Mutational analysis of a minibinder against a lipocalin-like protein

The target is a lipocalin-like domain-containing protein from Bacilli.

Target sequence: MVLKSDLNLLNWTETEPVHSIAQATAEYSIEGEFNGILHSNYTIFYSEYNKEDIHKSTSTFIGYSFFESSDSKLVDSMFFEEKGIFAEGVTSGELKSKMANGNYFLEQGKMIITIEKKNS

Starting binder sequence: MSDEEEKEEIREEIEEVLKELKERMGEEKSEEFVEFAESLFSDPNTSVQEMRAFLQILKIALRVARRRS

All structures and outcomes come from comparing computational predictions, not from measurement.

The first step, Q49L/A61F in binder helix 3, is predicted to be strongly deleterious. Originally, Gln49 lies against target Gln23 and Ala61 against target Phe66. The mutant cannot be placed reliably, so crowding by the larger ring at position 61 is only a possible cause. The starting design remains the template.

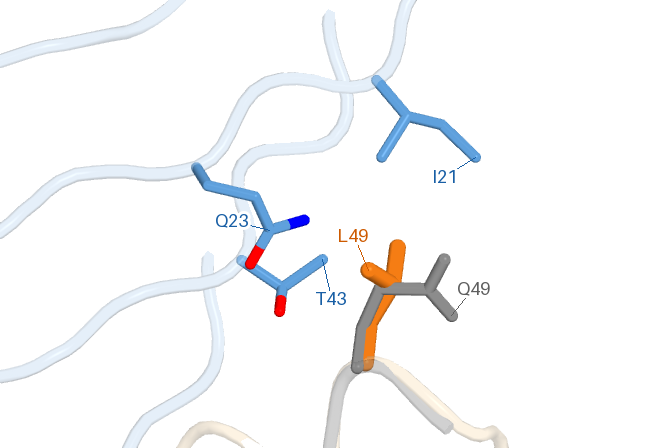
Q49L beside target Ile21, Gln23 and Thr43, with the old side chain gray, the new one orange and target residues blue. The close-ups each come from a single predicted structure, whose polar contacts are dashed; the text follows the consensus of the predictions, so the two can differ.

With F54W/V64F, the binder is less likely to bind, by the model. Phe54 touches target Tyr64 and Phe79, whereas tryptophan keeps only the tyrosine. Phe64 adds target Ser77, but binder Ile57 loses target Phe79 and binder Arg68 loses its hydrogen bond to the target Ser69 backbone. The added bulk may unseat helix 3.

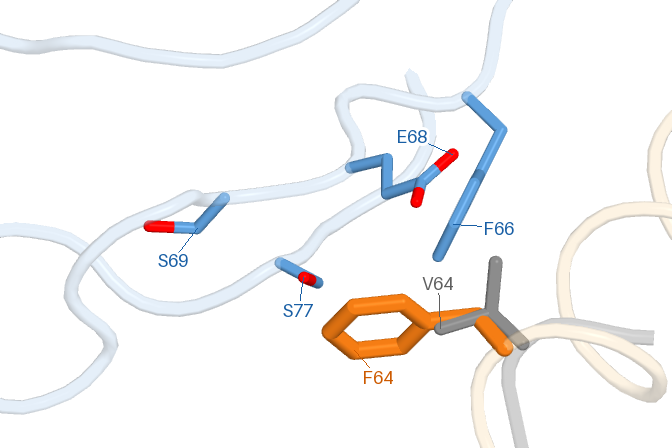
V64F with target Phe66, Glu68, Ser69 and Ser77.

E32D/Q56N is predicted to be beneficial and becomes the template. In helix 3, Gln56 only grazes target Asn41, while the shorter asparagine forms a hydrogen bond with it. In helix 2, Asp32 still touches target Lys98 but gives up the bond to its backbone and the contact with target Phe79. The new amide pairing plausibly outweighs these losses, although neither mutation is tested alone.

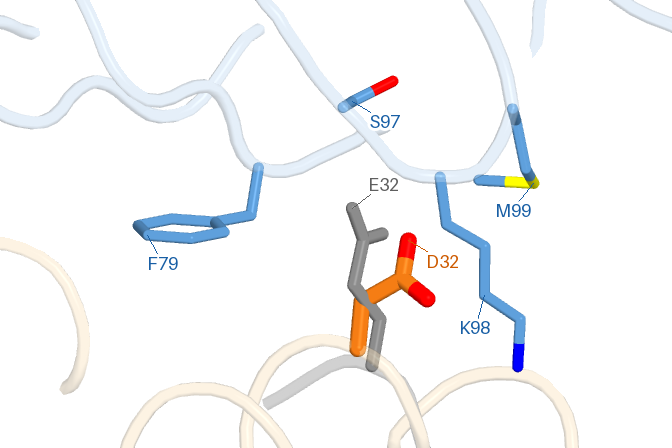
E32D with target Phe79, Ser97, Lys98 and Met99.

The predicted effect of K19A/E31A is neutral, and the template is unchanged. Position 19, in helix 1, has no lasting target contact before or after. Ala31 removes a salt bridge from helix 2 to target Lys98, which appears dispensable, perhaps because binder Glu35 pairs with the same lysine.

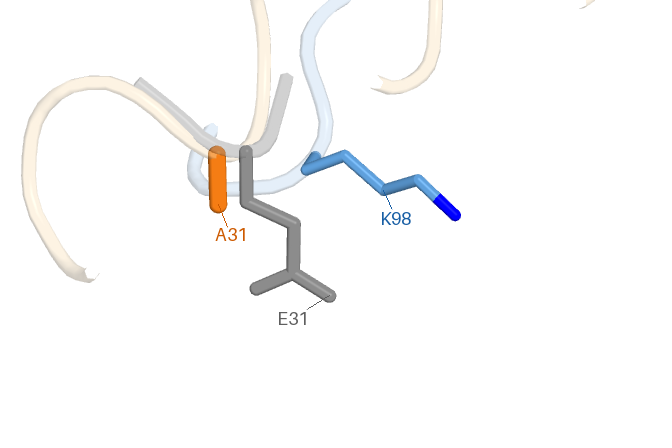
E31A with target Lys98.

By the model, A53T/V64I makes binding less likely, and it is set aside. Both helix 3 residues gain a partner, Thr53 reaching target Asn41 and Ile64 reaching target His39, yet binder Ile57 loses target Phe66. Larger branched side chains on either side of Ile57 may keep it from settling fully.

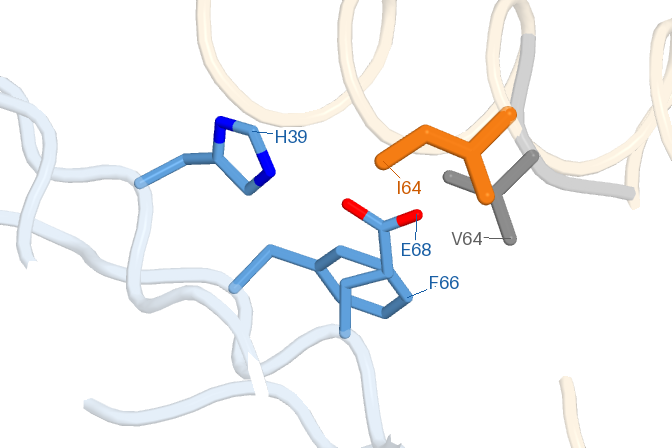
V64I with target His39, Phe66 and Glu68.

F54L/N56Q is predicted to be highly deleterious. Restoring Gln56 removes the hydrogen bond to target Asn41. Leu54 still meets target Tyr64 and Phe79, but presumably matches their rings less well than phenylalanine does. New contacts from binder Asp32 and Leu40 do not compensate, and the template stands.

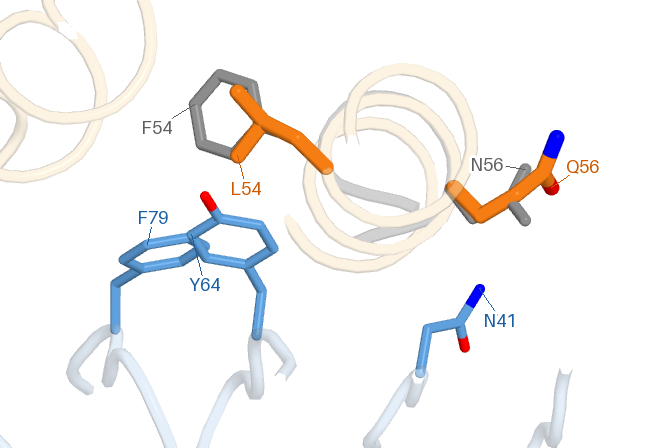
F54L and N56Q with target Asn41, Tyr64 and Phe79.

The next step, E50K/N56E, leaves the design much less likely to bind in the model and is dropped. Lys50, in helix 3, rests against target Tyr64, which the glutamate only brushes, while Glu56 loses the hydrogen bond to target Asn41. Since glutamine also misses this bond, the shorter reach of asparagine probably matters, though the charge reversal at position 50 may contribute.

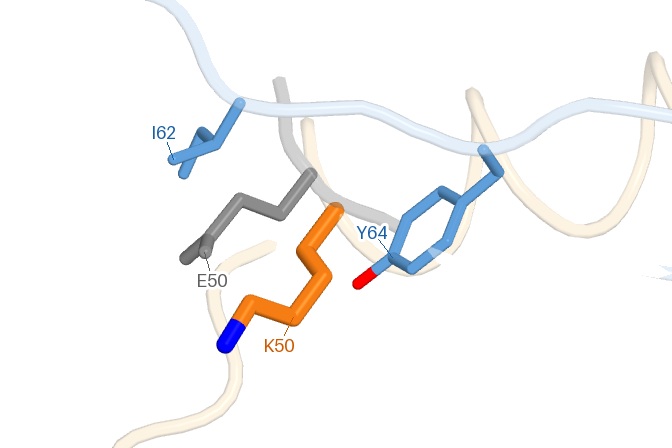
E50K with target Ile62 and Tyr64.

For F36Y/R63L the prediction is deleterious, so the template is retained. Tyr36, in helix 2, keeps the phenylalanine's contacts with target Tyr64, Phe79 and Glu81 and adds hydrogen bonds to the first and last. Position 63, in helix 3, has no stable target partner in either form. The contacts do not explain the decline.

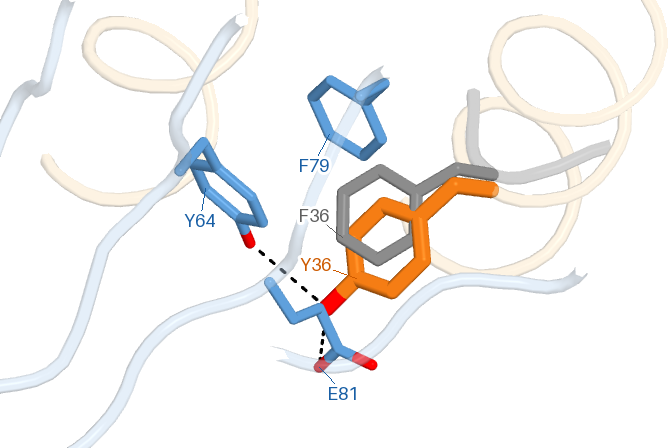
F36Y with target Tyr64, Phe79 and Glu81.

R24Y/F36V gives a design that is more likely to bind, by the model, and both mutations are carried forward. Position 24, in helix 1, makes no persistent target contact, and Val36 keeps target Tyr64, Phe79 and Glu81. Binder Ala53 loses its hold on target Tyr64, but binder Asp32 gains target Phe79, Ser97 and a bond to the Lys98 backbone. The smaller valine may let helix 2 sit closer, although a contribution from Tyr24 cannot be excluded.

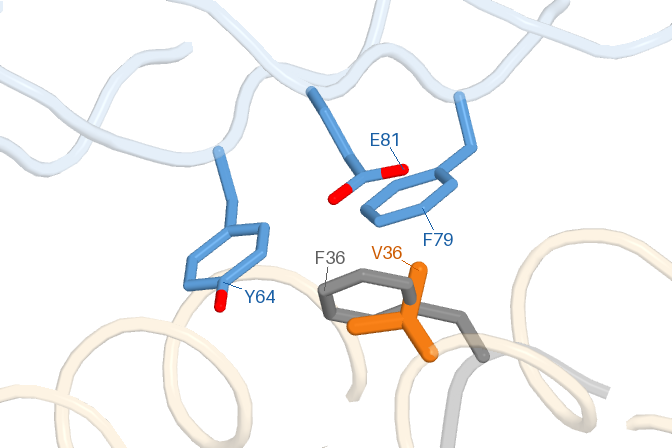
F36V with target Tyr64, Phe79 and Glu81.

I57Y/I60Q is predicted to be severely deleterious and is discarded. In the template, Ile57 spans target strand residues His39 to Asn41, Tyr64 to Phe66, and Phe79, while Ile60 covers target His39. The mutant has no reliable modelled placement. Tyrosine may be too large for this central site, and glutamine may be a poorer cover for the histidine.

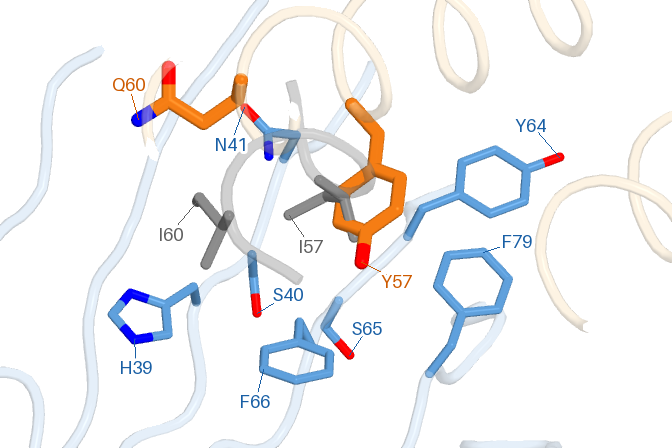
I57Y and I60Q with target His39, Asn41, Tyr64, Phe66 and Phe79.

Modelled binding is far less likely with E35D/F54G, which is not kept. Asp35, in helix 2, preserves the salt bridge to target Lys98 but not the packing against it. Gly54 all but abandons target Tyr64 and Phe79, although binder Leu40 and Leu58 pick up contacts there. Losing the ring is the probable main cost, and glycine may also destabilize the helix.

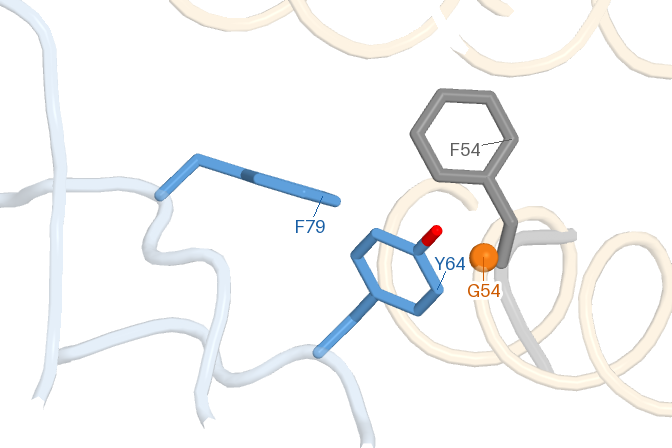
F54G with target Tyr64 and Phe79.

K29R/I57E has a strongly deleterious predicted effect, leaving the template in place. Arg29, in helix 2, maintains the salt bridge to target Asp76. Glu57 forms hydrogen bonds with target Asn41 and the Phe66 backbone but loses target His39 and Ser40, and binder Asn56 no longer bonds to the target. The new bonds probably cannot repay the cost of burying a charge among aromatic rings.

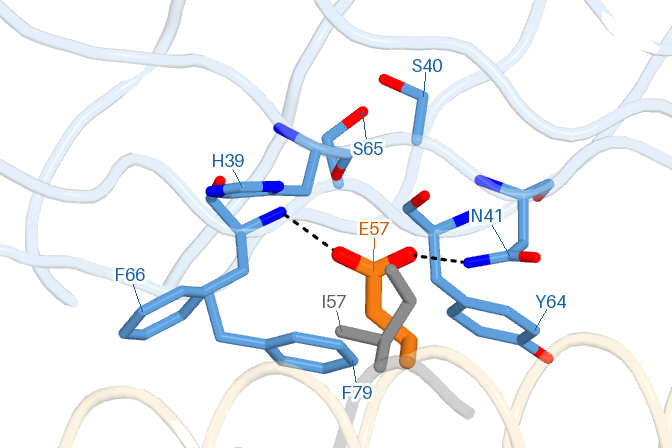
I57E with target His39, Asn41, Tyr64, Phe66 and Phe79.

D32F/Q49H is about as likely to bind as the template, by the model, and is not adopted. Phe32 adds target Glu81 but forfeits the bond to the target Lys98 backbone. His49 stays against target Gln23 and adds a hydrogen bond. Either both positions are tolerant or the effects cancel.

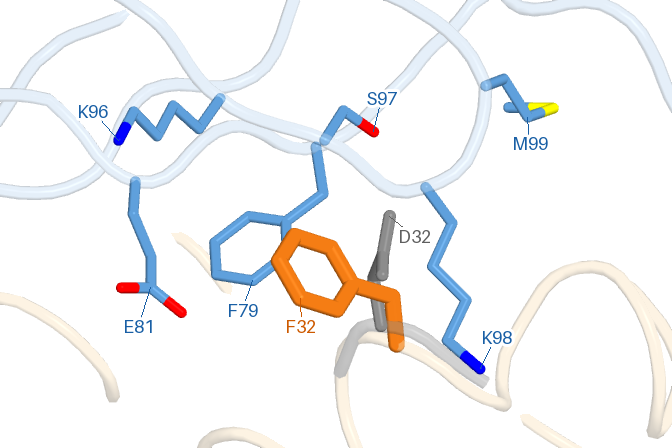
D32F with target Phe79, Glu81, Ser97 and Lys98.

The model finds V36W/A53I far less likely to bind, and the template holds. Trp36 extends to target Ser97, and Ile53 presses on target Asn41 and Tyr64, which alanine scarcely reaches. However, binder Asp32 loses target Phe79, and binder Arg68 loses its bonds to target Ser72 and Ser77. The extra volume may prop the helices away from the target.

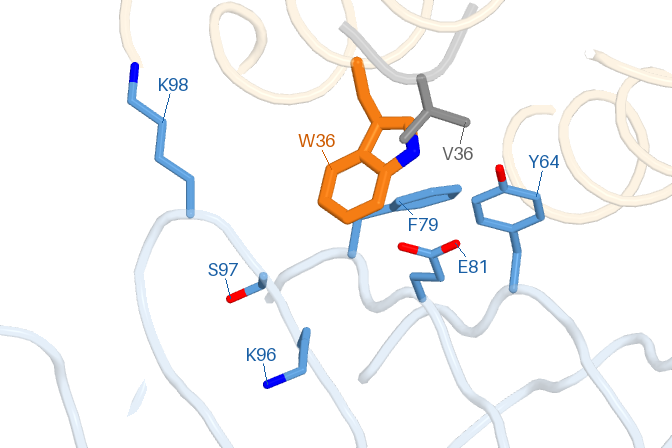
V36W with target Tyr64, Phe79, Glu81 and Ser97.

R67Q/R68K, at the end of helix 3, is predicted to be neutral and is not carried forward. Gln67 loses the salt bridge to target Glu68. Lys68 keeps the bonds to target Ser72 and Ser77 and trades the one to the target Ser69 backbone for a salt bridge with target Asp76, which may offset the losses.

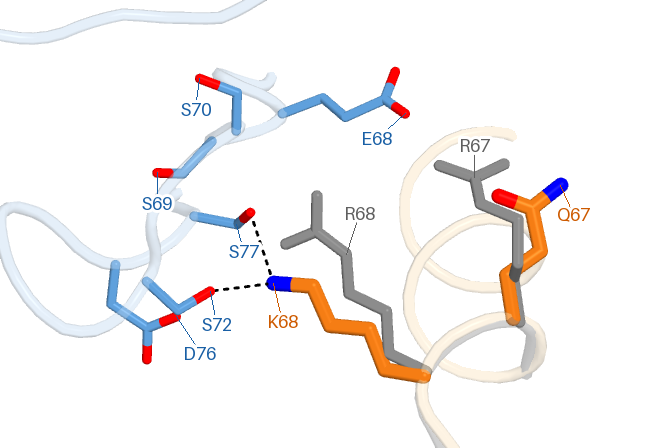
R67Q and R68K with target Glu68, Ser69, Ser72, Asp76 and Ser77.

E35G/I57Q is predicted to be highly deleterious. Gly35 loses all hold on target Lys98. Gln57 bonds to the target His39 backbone but loses target Ser40 and Phe66, and binder Glu50 separates from target Tyr64. Even an uncharged polar group seems ill suited to position 57, though a glycine in helix 2 may share the cost.

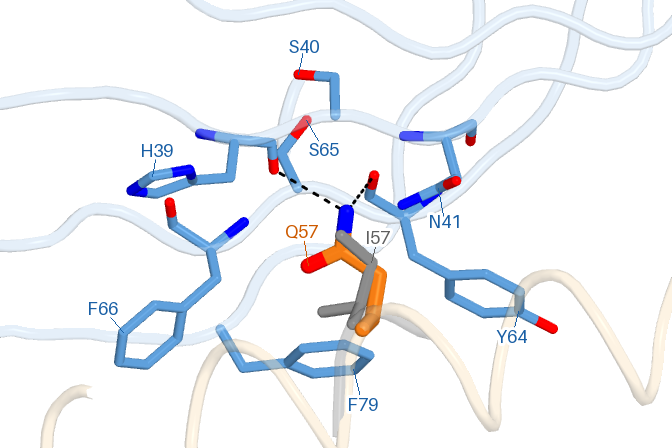
I57Q with target His39, Ser40, Asn41, Tyr64 and Phe66.

The best design carries R24Y/E32D/F36V/Q56N. It has a confidently predicted interface and is far more likely to bind than the starting design, by the model.

Final binder sequence: MSDEEEKEEIREEIEEVLKELKEYMGEEKSEDFVEVAESLFSDPNTSVQEMRAFLNILKIALRVARRRS

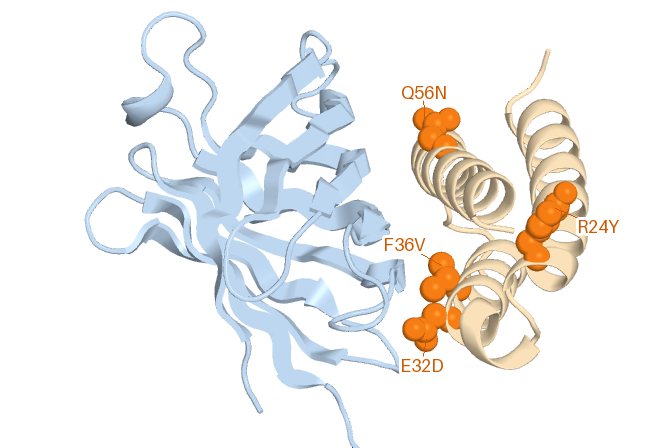
The final complex, with the target pale blue, the binder pale orange and side chains that differ from the start as orange spheres.

The predictions favor a closely fitted nonpolar core over target Tyr64, Phe66 and Phe79, although each positional preference is inferred from paired mutations. On the binder, this means isoleucine at the central position 57, phenylalanine at 54 and a compact valine at 36, supported by Phe33, Ile60, Ala61 and Val64. Beside the core, they favor the short amide of Asn56 for bonding to target Asn41. At the rim, binder Lys29 and Glu35 pair with target Asp76 and Lys98, while binder positions 31, 32, 67 and 68 appear more forgiving.

The predictions disfavor polar or bulky residues at binder position 57, replacement of Phe54, longer side chains at 56, glycine within the contacting helices, and added bulk at 36, 53, 61 or 64. They reward preserving the fit of the core more consistently than adding contacts or hydrogen bonds.